Engineer: The target is an inorganic polyphosphate/ATP-NAD kinase from Gammaproteobacteria, possibly a single domain of it: MEERFLLEAQIEQNGEIIAKGNAINEAVIHPAKIAHMIDFHVYINDKFAFSQRSDGLIVSTPTGSTAYSLSAGGPILTPNLNAIALVPMFPHTLSSRPLVIDGDSKISIRFAEHNTSQLEVGCDSQIALDFSPDDVVHIEKANINYVCYT

The starting design is a 92-residue minibinder: NDVPLFRERLRYAQDQARNPNANLGVLIIRLRILVKYARRAMRDADLSTDAGRQEYRELKIILKQLKDLRREVKRMKRRQDREQGGGGSSNQ

Folding the sequences together gives this model.
Amino acid sequence: MEERFLLEAQIEQNGEIIAKGNAINEAVIHPAKIAHMIDFHVYINDKFAFSQRSDGLIVSTPTGSTAYSLSAGGPILTPNLNAIALVPMFPHTLSSRPLVIDGDSKISIRFAEHNTSQLEVGCDSQIALDFSPDDVVHIEKANINYVCYT
Amino acid sequence: NDVPLFRERLRYAQDQARNPNANLGVLIIRLRILVKYARRAMRDADLSTDAGRQEYRELKIILKQLKDLRREVKRMKRRQDREQGGGGSSNQ
């Protein structure tokens, strides 16, 4: 019997949080409708980490590392590991690699100004948080845990 | 009208399914999202106009093709995973 953490995703618009959702497996950032690739910038603990041109980004818990993250080329994370995986979806360049970070990290994602498509964060494919490229996405460990019986 | 883009993405996915070097896991995710997009586009089509009805009909065909391809690629991926998981049994 183990406790497993969840992610919380939040949408910030004009300095205010306008939406939030939780994910057991993953939060997936992608266009809301069929569109071109998006350009975005990932910050970890307020420090720039990388930029990416792709169809989106998978932010995965250890629980989610054997789900869609794995299919996208992400690493398997043992369930007890305090880590989050950042896995690009269909990156434009071969140099785009999954990144594993500390599970207590705070992630923020900003979008390049030329993106005009409406976007969404999918939380476990159940909750969709709609947003625009002018908004900021925040993802971090949620204050609630999931209990797993093995 | 997004039908031409759907056709382009379907054609690319079909080509990837035939490519022996393609990552089948990545392809499954791409197809899952394309199915989601096609369903949304069908819901949003304006059935009160001839153009919207034509768009809906074309999307319905594309949706079926995407779902069929996703099912085929899932079978291919499952076979690939069994062969990798069975690597220690190569002494057969």

Where does it sit?

Analyst: Its first two helices lie against the target's A32–A35 loop and a surface that includes Y68, S71, M89 and F90, with the target's D55 and E120 nearby. Every structure here is computed, and each effect on binding is a model's judgment of the interface, not a measurement.

Engineer: The starting design is our first reference. What does R9N do in helix 1?

Analyst: It is predicted to be strongly deleterious. Binder R9 hydrogen-bonds to the backbone of target A35, which the shorter asparagine may not reach. The model cannot place this mutant with confidence.

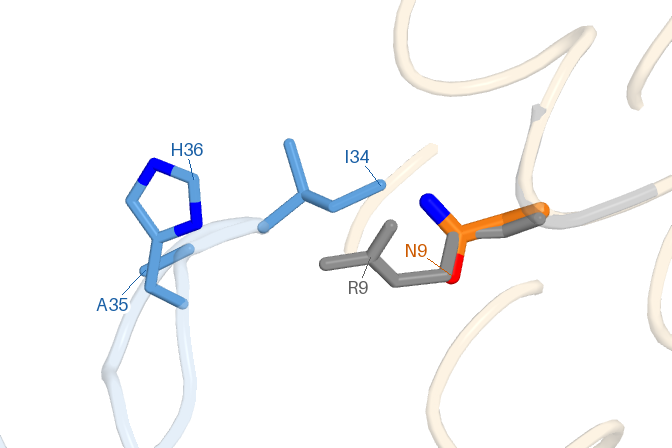
Binder edit R9N, overlaid on the reference pose near target I34, A35 and H36, with the old side chain gray, the new one orange and target residues blue. Here and below, any dashes link polar atoms that lie close in one sampled model; a bond that most other predictions lack is treated as absent in the text.

Engineer: And Y37L, in helix 2?

Analyst: The modelled interface improves greatly, and this becomes the reference. The tyrosine lies along target P31 to I34 and hydrogen-bonds to the P31 backbone, while leucine touches just K33 and I34. The binder shifts, its R9 gaining a salt bridge to target D55 and its I29 reaching target E26. The smaller side chain may let the helices settle better.

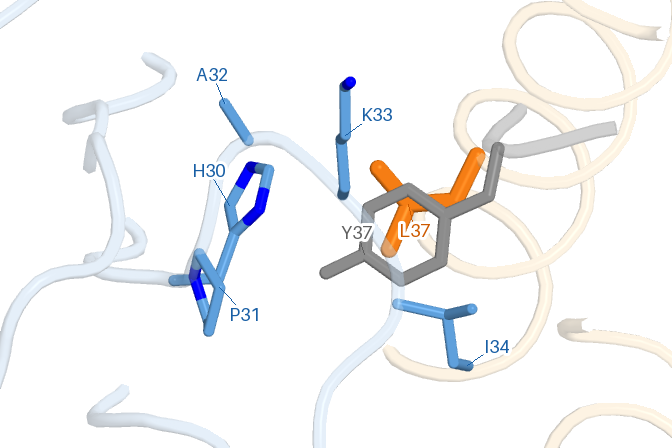
Binder edit Y37L beside target H30 through I34.

Engineer: What about V26A/I33V, in the same helix?

Analyst: The pair is predicted to be beneficial and is carried forward. Binder position 26 trades target V87 for T66, and position 33 keeps target H30 and M89 but lets go of V28. Less bulk may suit this face, though neither edit can be credited alone.

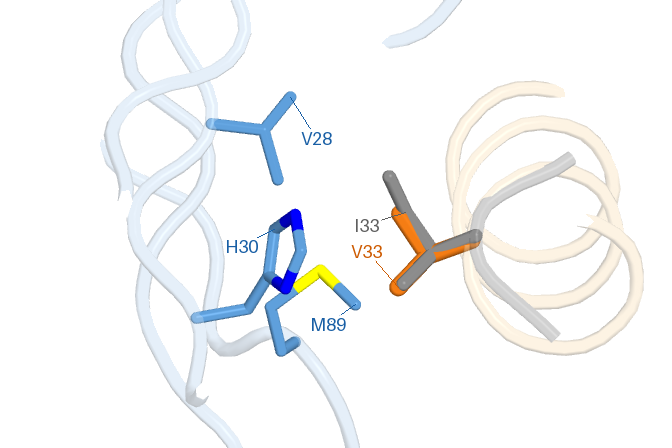
Binder edit I33V with target V28, H30 and M89.

Engineer: How does R9E/N21L fare?

Analyst: By the model, it is much less likely to bind, and its placement is uncertain. Binder R9 pairs with target D55, which glutamate would be expected to repel. The binder's loop residue N21 only grazes target S71 and A72, so I suspect the charge reversal more.

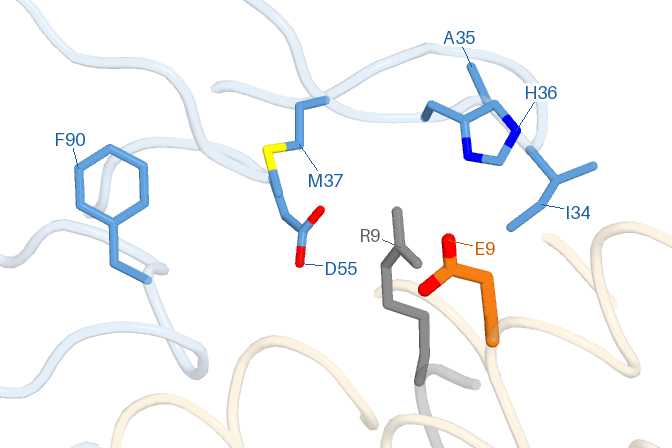
Binder edit R9E with target I34 through M37, D55 and F90.

Engineer: F6I/K36L changes one residue in each of the first two helices. What follows?

Analyst: The modelled interface deteriorates sharply, leaving no reliable pose. Binder F6 rests on target I34, while binder K36 hydrogen-bonds to target H30 and forms a salt bridge with E120. Leucine can make neither polar contact, but losing the aromatic ring may also matter.

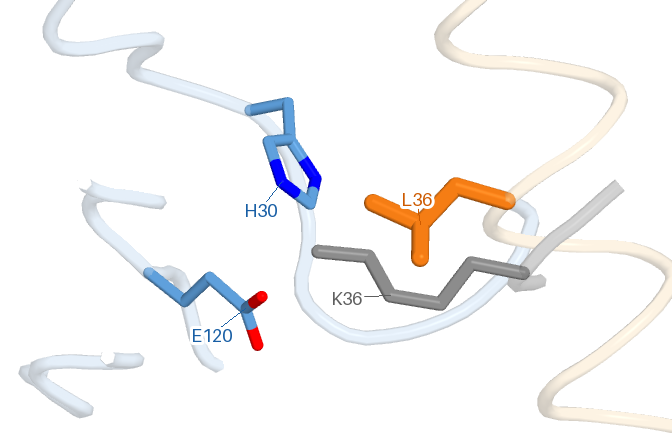
Binder edit K36L with target H30 and E120.

Engineer: And R9F/Y12M, both in helix 1?

Analyst: That is predicted to be neutral, so the reference stays. Phenylalanine gives up the arginine's polar contacts and lies against target I34 and A35, while binder position 12 moves from target F90 to P91. Binder R30 picks up a salt bridge with target D55, which may help compensate.

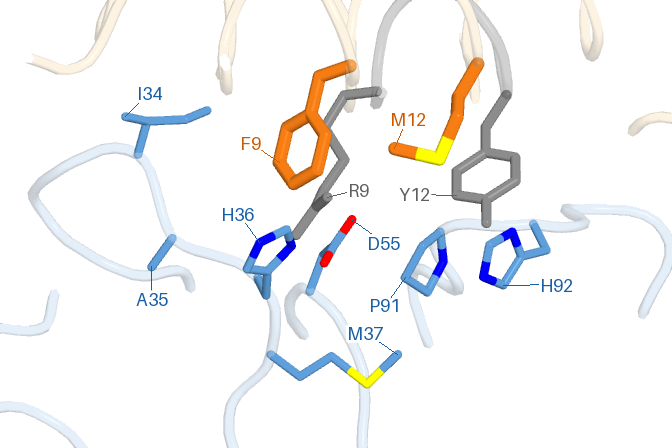
Binder edits R9F/Y12M with target I34 through M37, D55, P91 and H92.

Engineer: What does R9L do?

Analyst: It is far less likely to bind, by the model. Leucine touches only target I34, with no link to A35 or D55. The binder shifts, and its I29 leaves target E26 and V28. A hydrophobic side chain here is evidently not enough in itself.

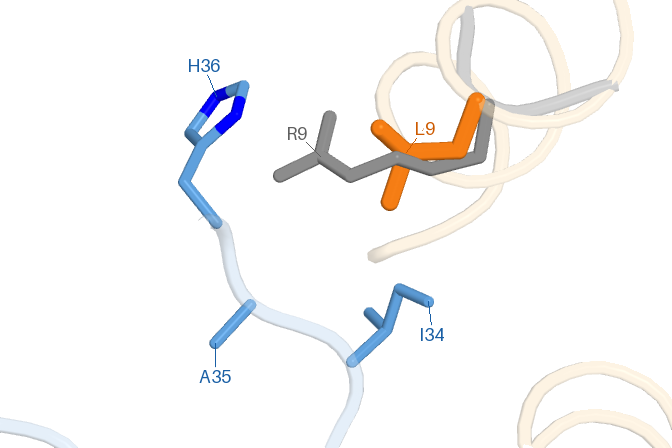
Binder edit R9L near target I34, A35 and H36, with the reference overlaid on the mutant's pose.

Engineer: Over to helix 2: I29K?

Analyst: The prediction is strongly deleterious. Binder I29 nestles among target E26, V28, I58 and T66, and with lysine the model finds no dependable arrangement. Burying a charge against V28 and I58 probably costs more than E26 can repay.

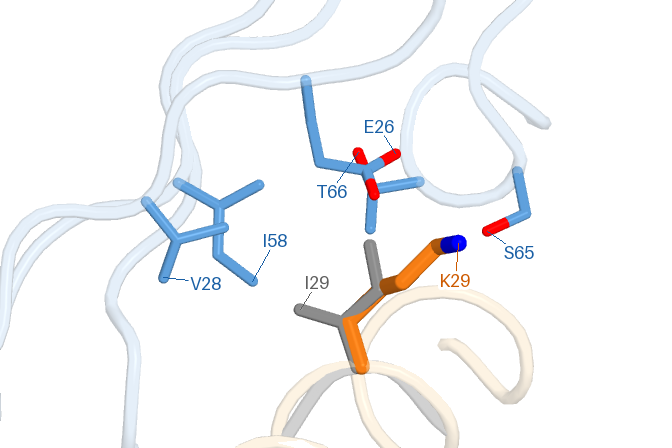
Binder edit I29K, overlaid on the reference pose with target E26, V28, I58, S65 and T66.

Engineer: And the opposite charge, I29D?

Analyst: The modelled interface deteriorates badly here too, again without a trustworthy pose. Aspartate removes the hydrophobic surface and would bring a negative charge near target E26. This patch seems to suit neither charge.

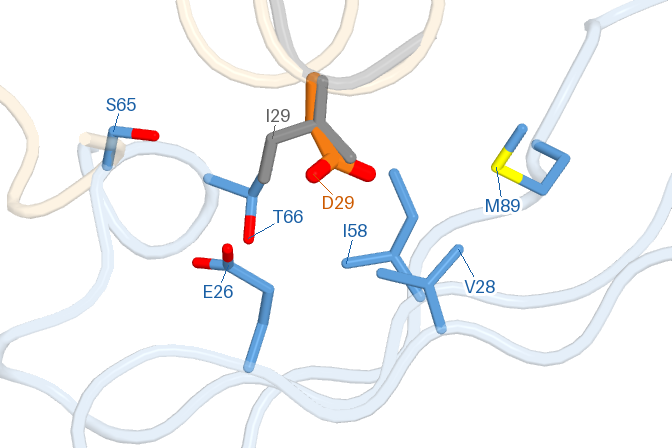
Binder edit I29D, overlaid on the reference pose with target E26, V28, I58, S65, T66 and M89.

Engineer: What happens with L34A/L37Y, also in helix 2?

Analyst: The mutant is predicted to be highly deleterious and cannot be placed reliably. Binder L34 leans on target F90, and binder L37 on target A32, K33 and I34. The returning tyrosine undoes an earlier gain, and alanine may fall short of F90, but their shares cannot be separated.

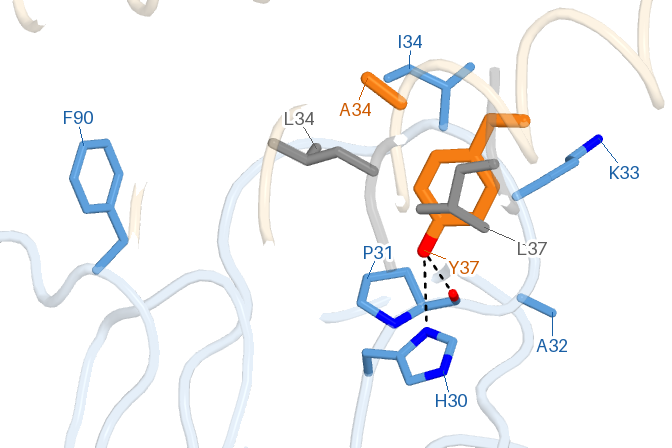
Binder edits L34A/L37Y with target H30 through I34 and F90.

Engineer: How about R9N/A22Q?

Analyst: The model makes binding much less likely and settles on no firm pose. The binder's loop residue A22 hardly meets target S71 and A72, whereas asparagine removes the charge that pairs binder R9 with target D55. R9N alone fares similarly in the starting design, so it could be enough.

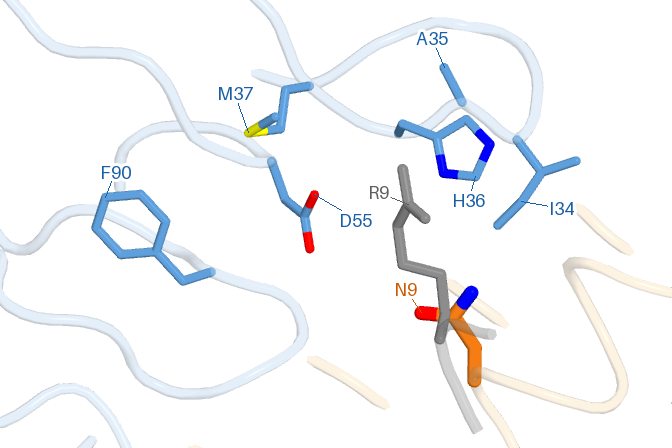
Binder edit R9N with target I34 through M37, D55 and F90.

Engineer: And R9D/A22L, at the same positions?

Analyst: It is predicted to be deleterious, though less severely. The aspartate sits close to the like-charged target D55. Meanwhile binder L22 reaches target L94 and binder R30 pairs with D55, which may soften the penalty.

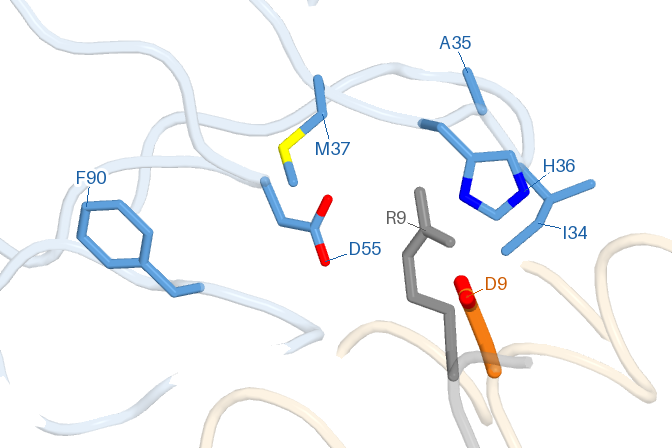
Binder edit R9D with target I34 through M37, D55 and F90.

Engineer: What does I29V do?

Analyst: The modelled interface deteriorates markedly. Valine is only one carbon smaller, yet it leaves target E26, V28, I58 and T66 for Y68 and S71. The binder shifts, and its R9 loses the salt bridge to target D55. Isoleucine's extra reach may be what holds it in place.

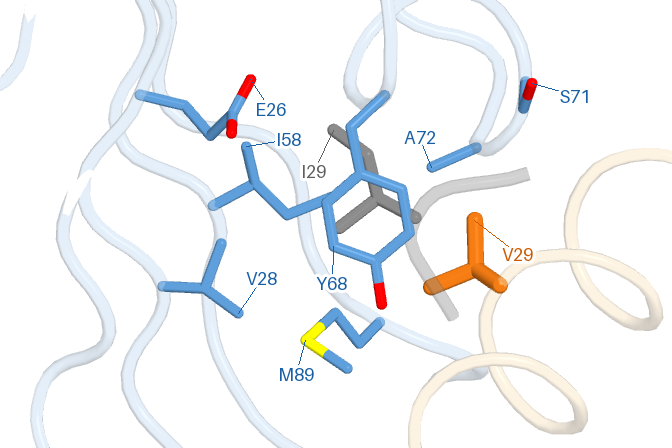
Binder edit I29V with target E26, V28, I58, Y68, S71, A72 and M89.

Engineer: And G25A/G87A, in helices 2 and 3?

Analyst: This mutant is more likely to bind, by the model, and becomes the reference. Binder position 25 only brushes the target, at S65 and T66 before and A67 after, and position 87 has no lasting contact either way. Binder R9 and Y12 gain target P91 while other contacts are lost, so contacts explain little. Alanine may simply steady a helix better than glycine.

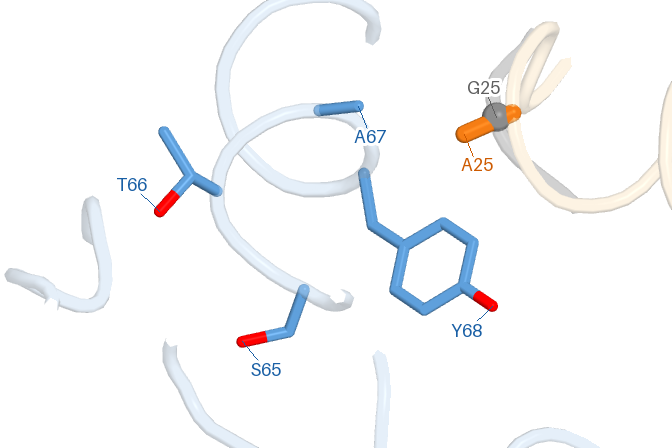
Binder edit G25A with target S65 through Y68.

Engineer: What comes of A25N/R32N, in helix 2?

Analyst: The predicted effect is large and deleterious. Binder N25 reaches target Y68, but position 32 loses its salt bridge to target E26 and now only skims S125. The missing charge is a plausible cause, as is asparagine's poor fit in helices at either position.

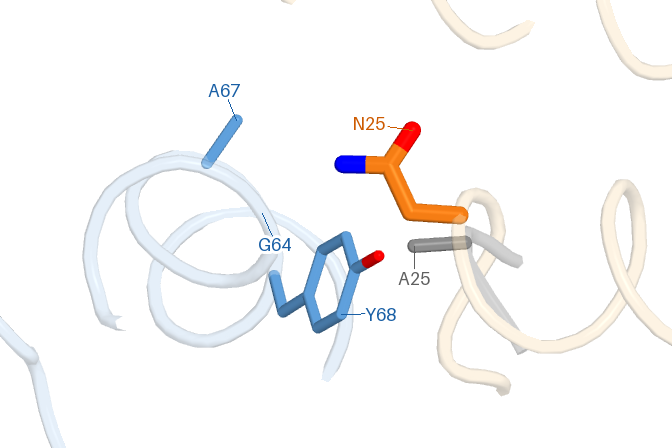
Binder edit A25N with target G64, A67 and Y68.

Engineer: And R9Q/I29V?

Analyst: Binding becomes far less likely, by the model, and the binder adopts a different pose. Glutamine gives up target D55 and P91 and scarcely reaches I34. Valine leaves target E26, V28 and I58 for Y68, S71, A72 and M89. That echoes I29V alone, so the glutamine's share is unclear.

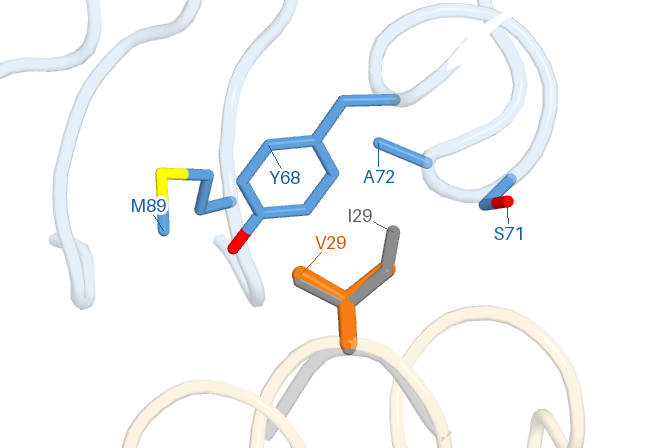
Binder edit I29V near target Y68, S71, A72 and M89, with the reference overlaid on the mutant's pose.

Engineer: What about Q16R/R30Y, in helices 1 and 2?

Analyst: It is predicted to be neutral and is not kept. Binder position 16 loses its hydrogen bonds to the backbone of target H92 and L94 but lies against T93 and L94. At binder position 30, a hydrogen bond replaces the salt bridge to target D55, and the link to the F90 backbone goes. New packing on target P91 and L94 may offset those losses.

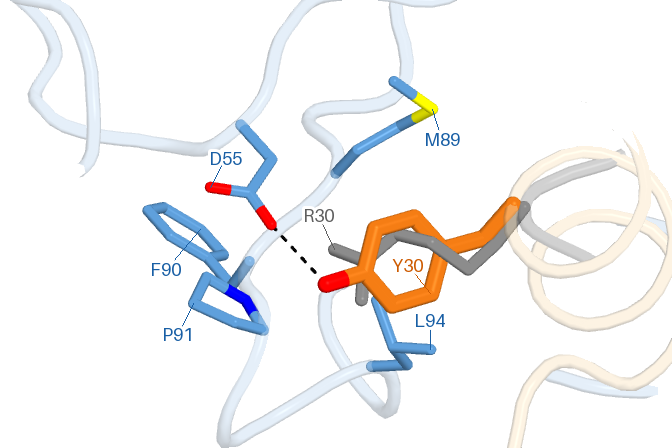
Binder edit R30Y with target D55, M89, F90, P91 and L94.

Engineer: And K36R, in helix 2?

Analyst: The modelled interface deteriorates substantially, and the reference stands. Arginine keeps the salt bridge to target E120 but loses lysine's hydrogen bond to H30, and binder L37 slips off target A32. Lysine's compact tip may serve both partners in a way the broad guanidinium cannot.

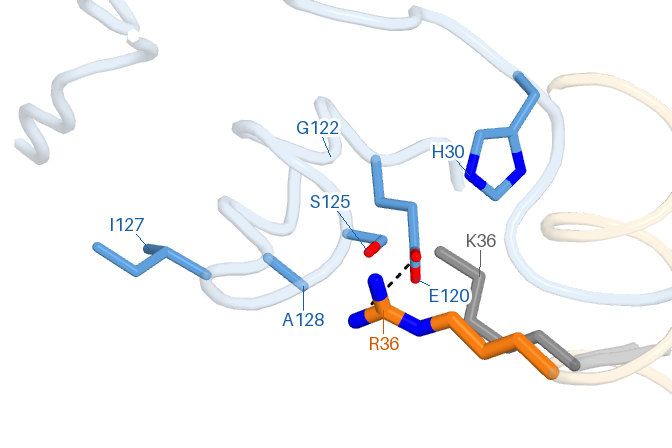
Binder edit K36R with target H30, E120, G122, S125, I127 and A128.

Engineer: Which design comes out best overall?

Analyst: The one carrying G25A/V26A/I33V/Y37L/G87A, which has a confidently modelled interface and is predicted to be much more likely to bind than the start: NDVPLFRERLRYAQDQARNPNANLAALIIRLRVLVKLARRAMRDADLSTDAGRQEYRELKIILKQLKDLRREVKRMKRRQDREQGGAGSSNQ

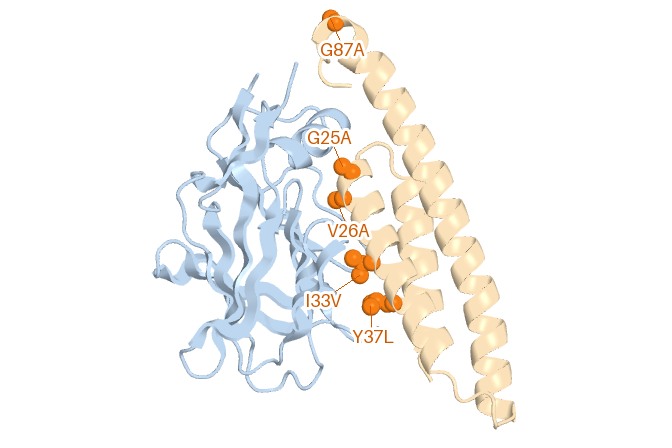
The final complex, with the target pale blue, the binder pale orange and side chains that differ from the start as orange spheres.

Engineer: So what does this target want from a binder?

Analyst: The predictions favor isoleucine at binder position 29, against target V28 and I58, and lysine at 36, between target H30 and E120. They prefer leucine to tyrosine at 37, beside the target's A32–K33 loop segment. At 9 they favor arginine, paired with target D55; only phenylalanine, together with Y12M, holds level.

Binder R30, R32 and R40 add salt bridges to target D55, E26 and E120, while binder L5 and F6 cover target I34, though none is tested alone. Smaller side chains at binder positions 26 and 33 are favored as a pair, as are alanines at 25 and 87. The predictions argue against a charge or valine at 29, arginine at 36, and leucine or an acidic or short polar residue at 9.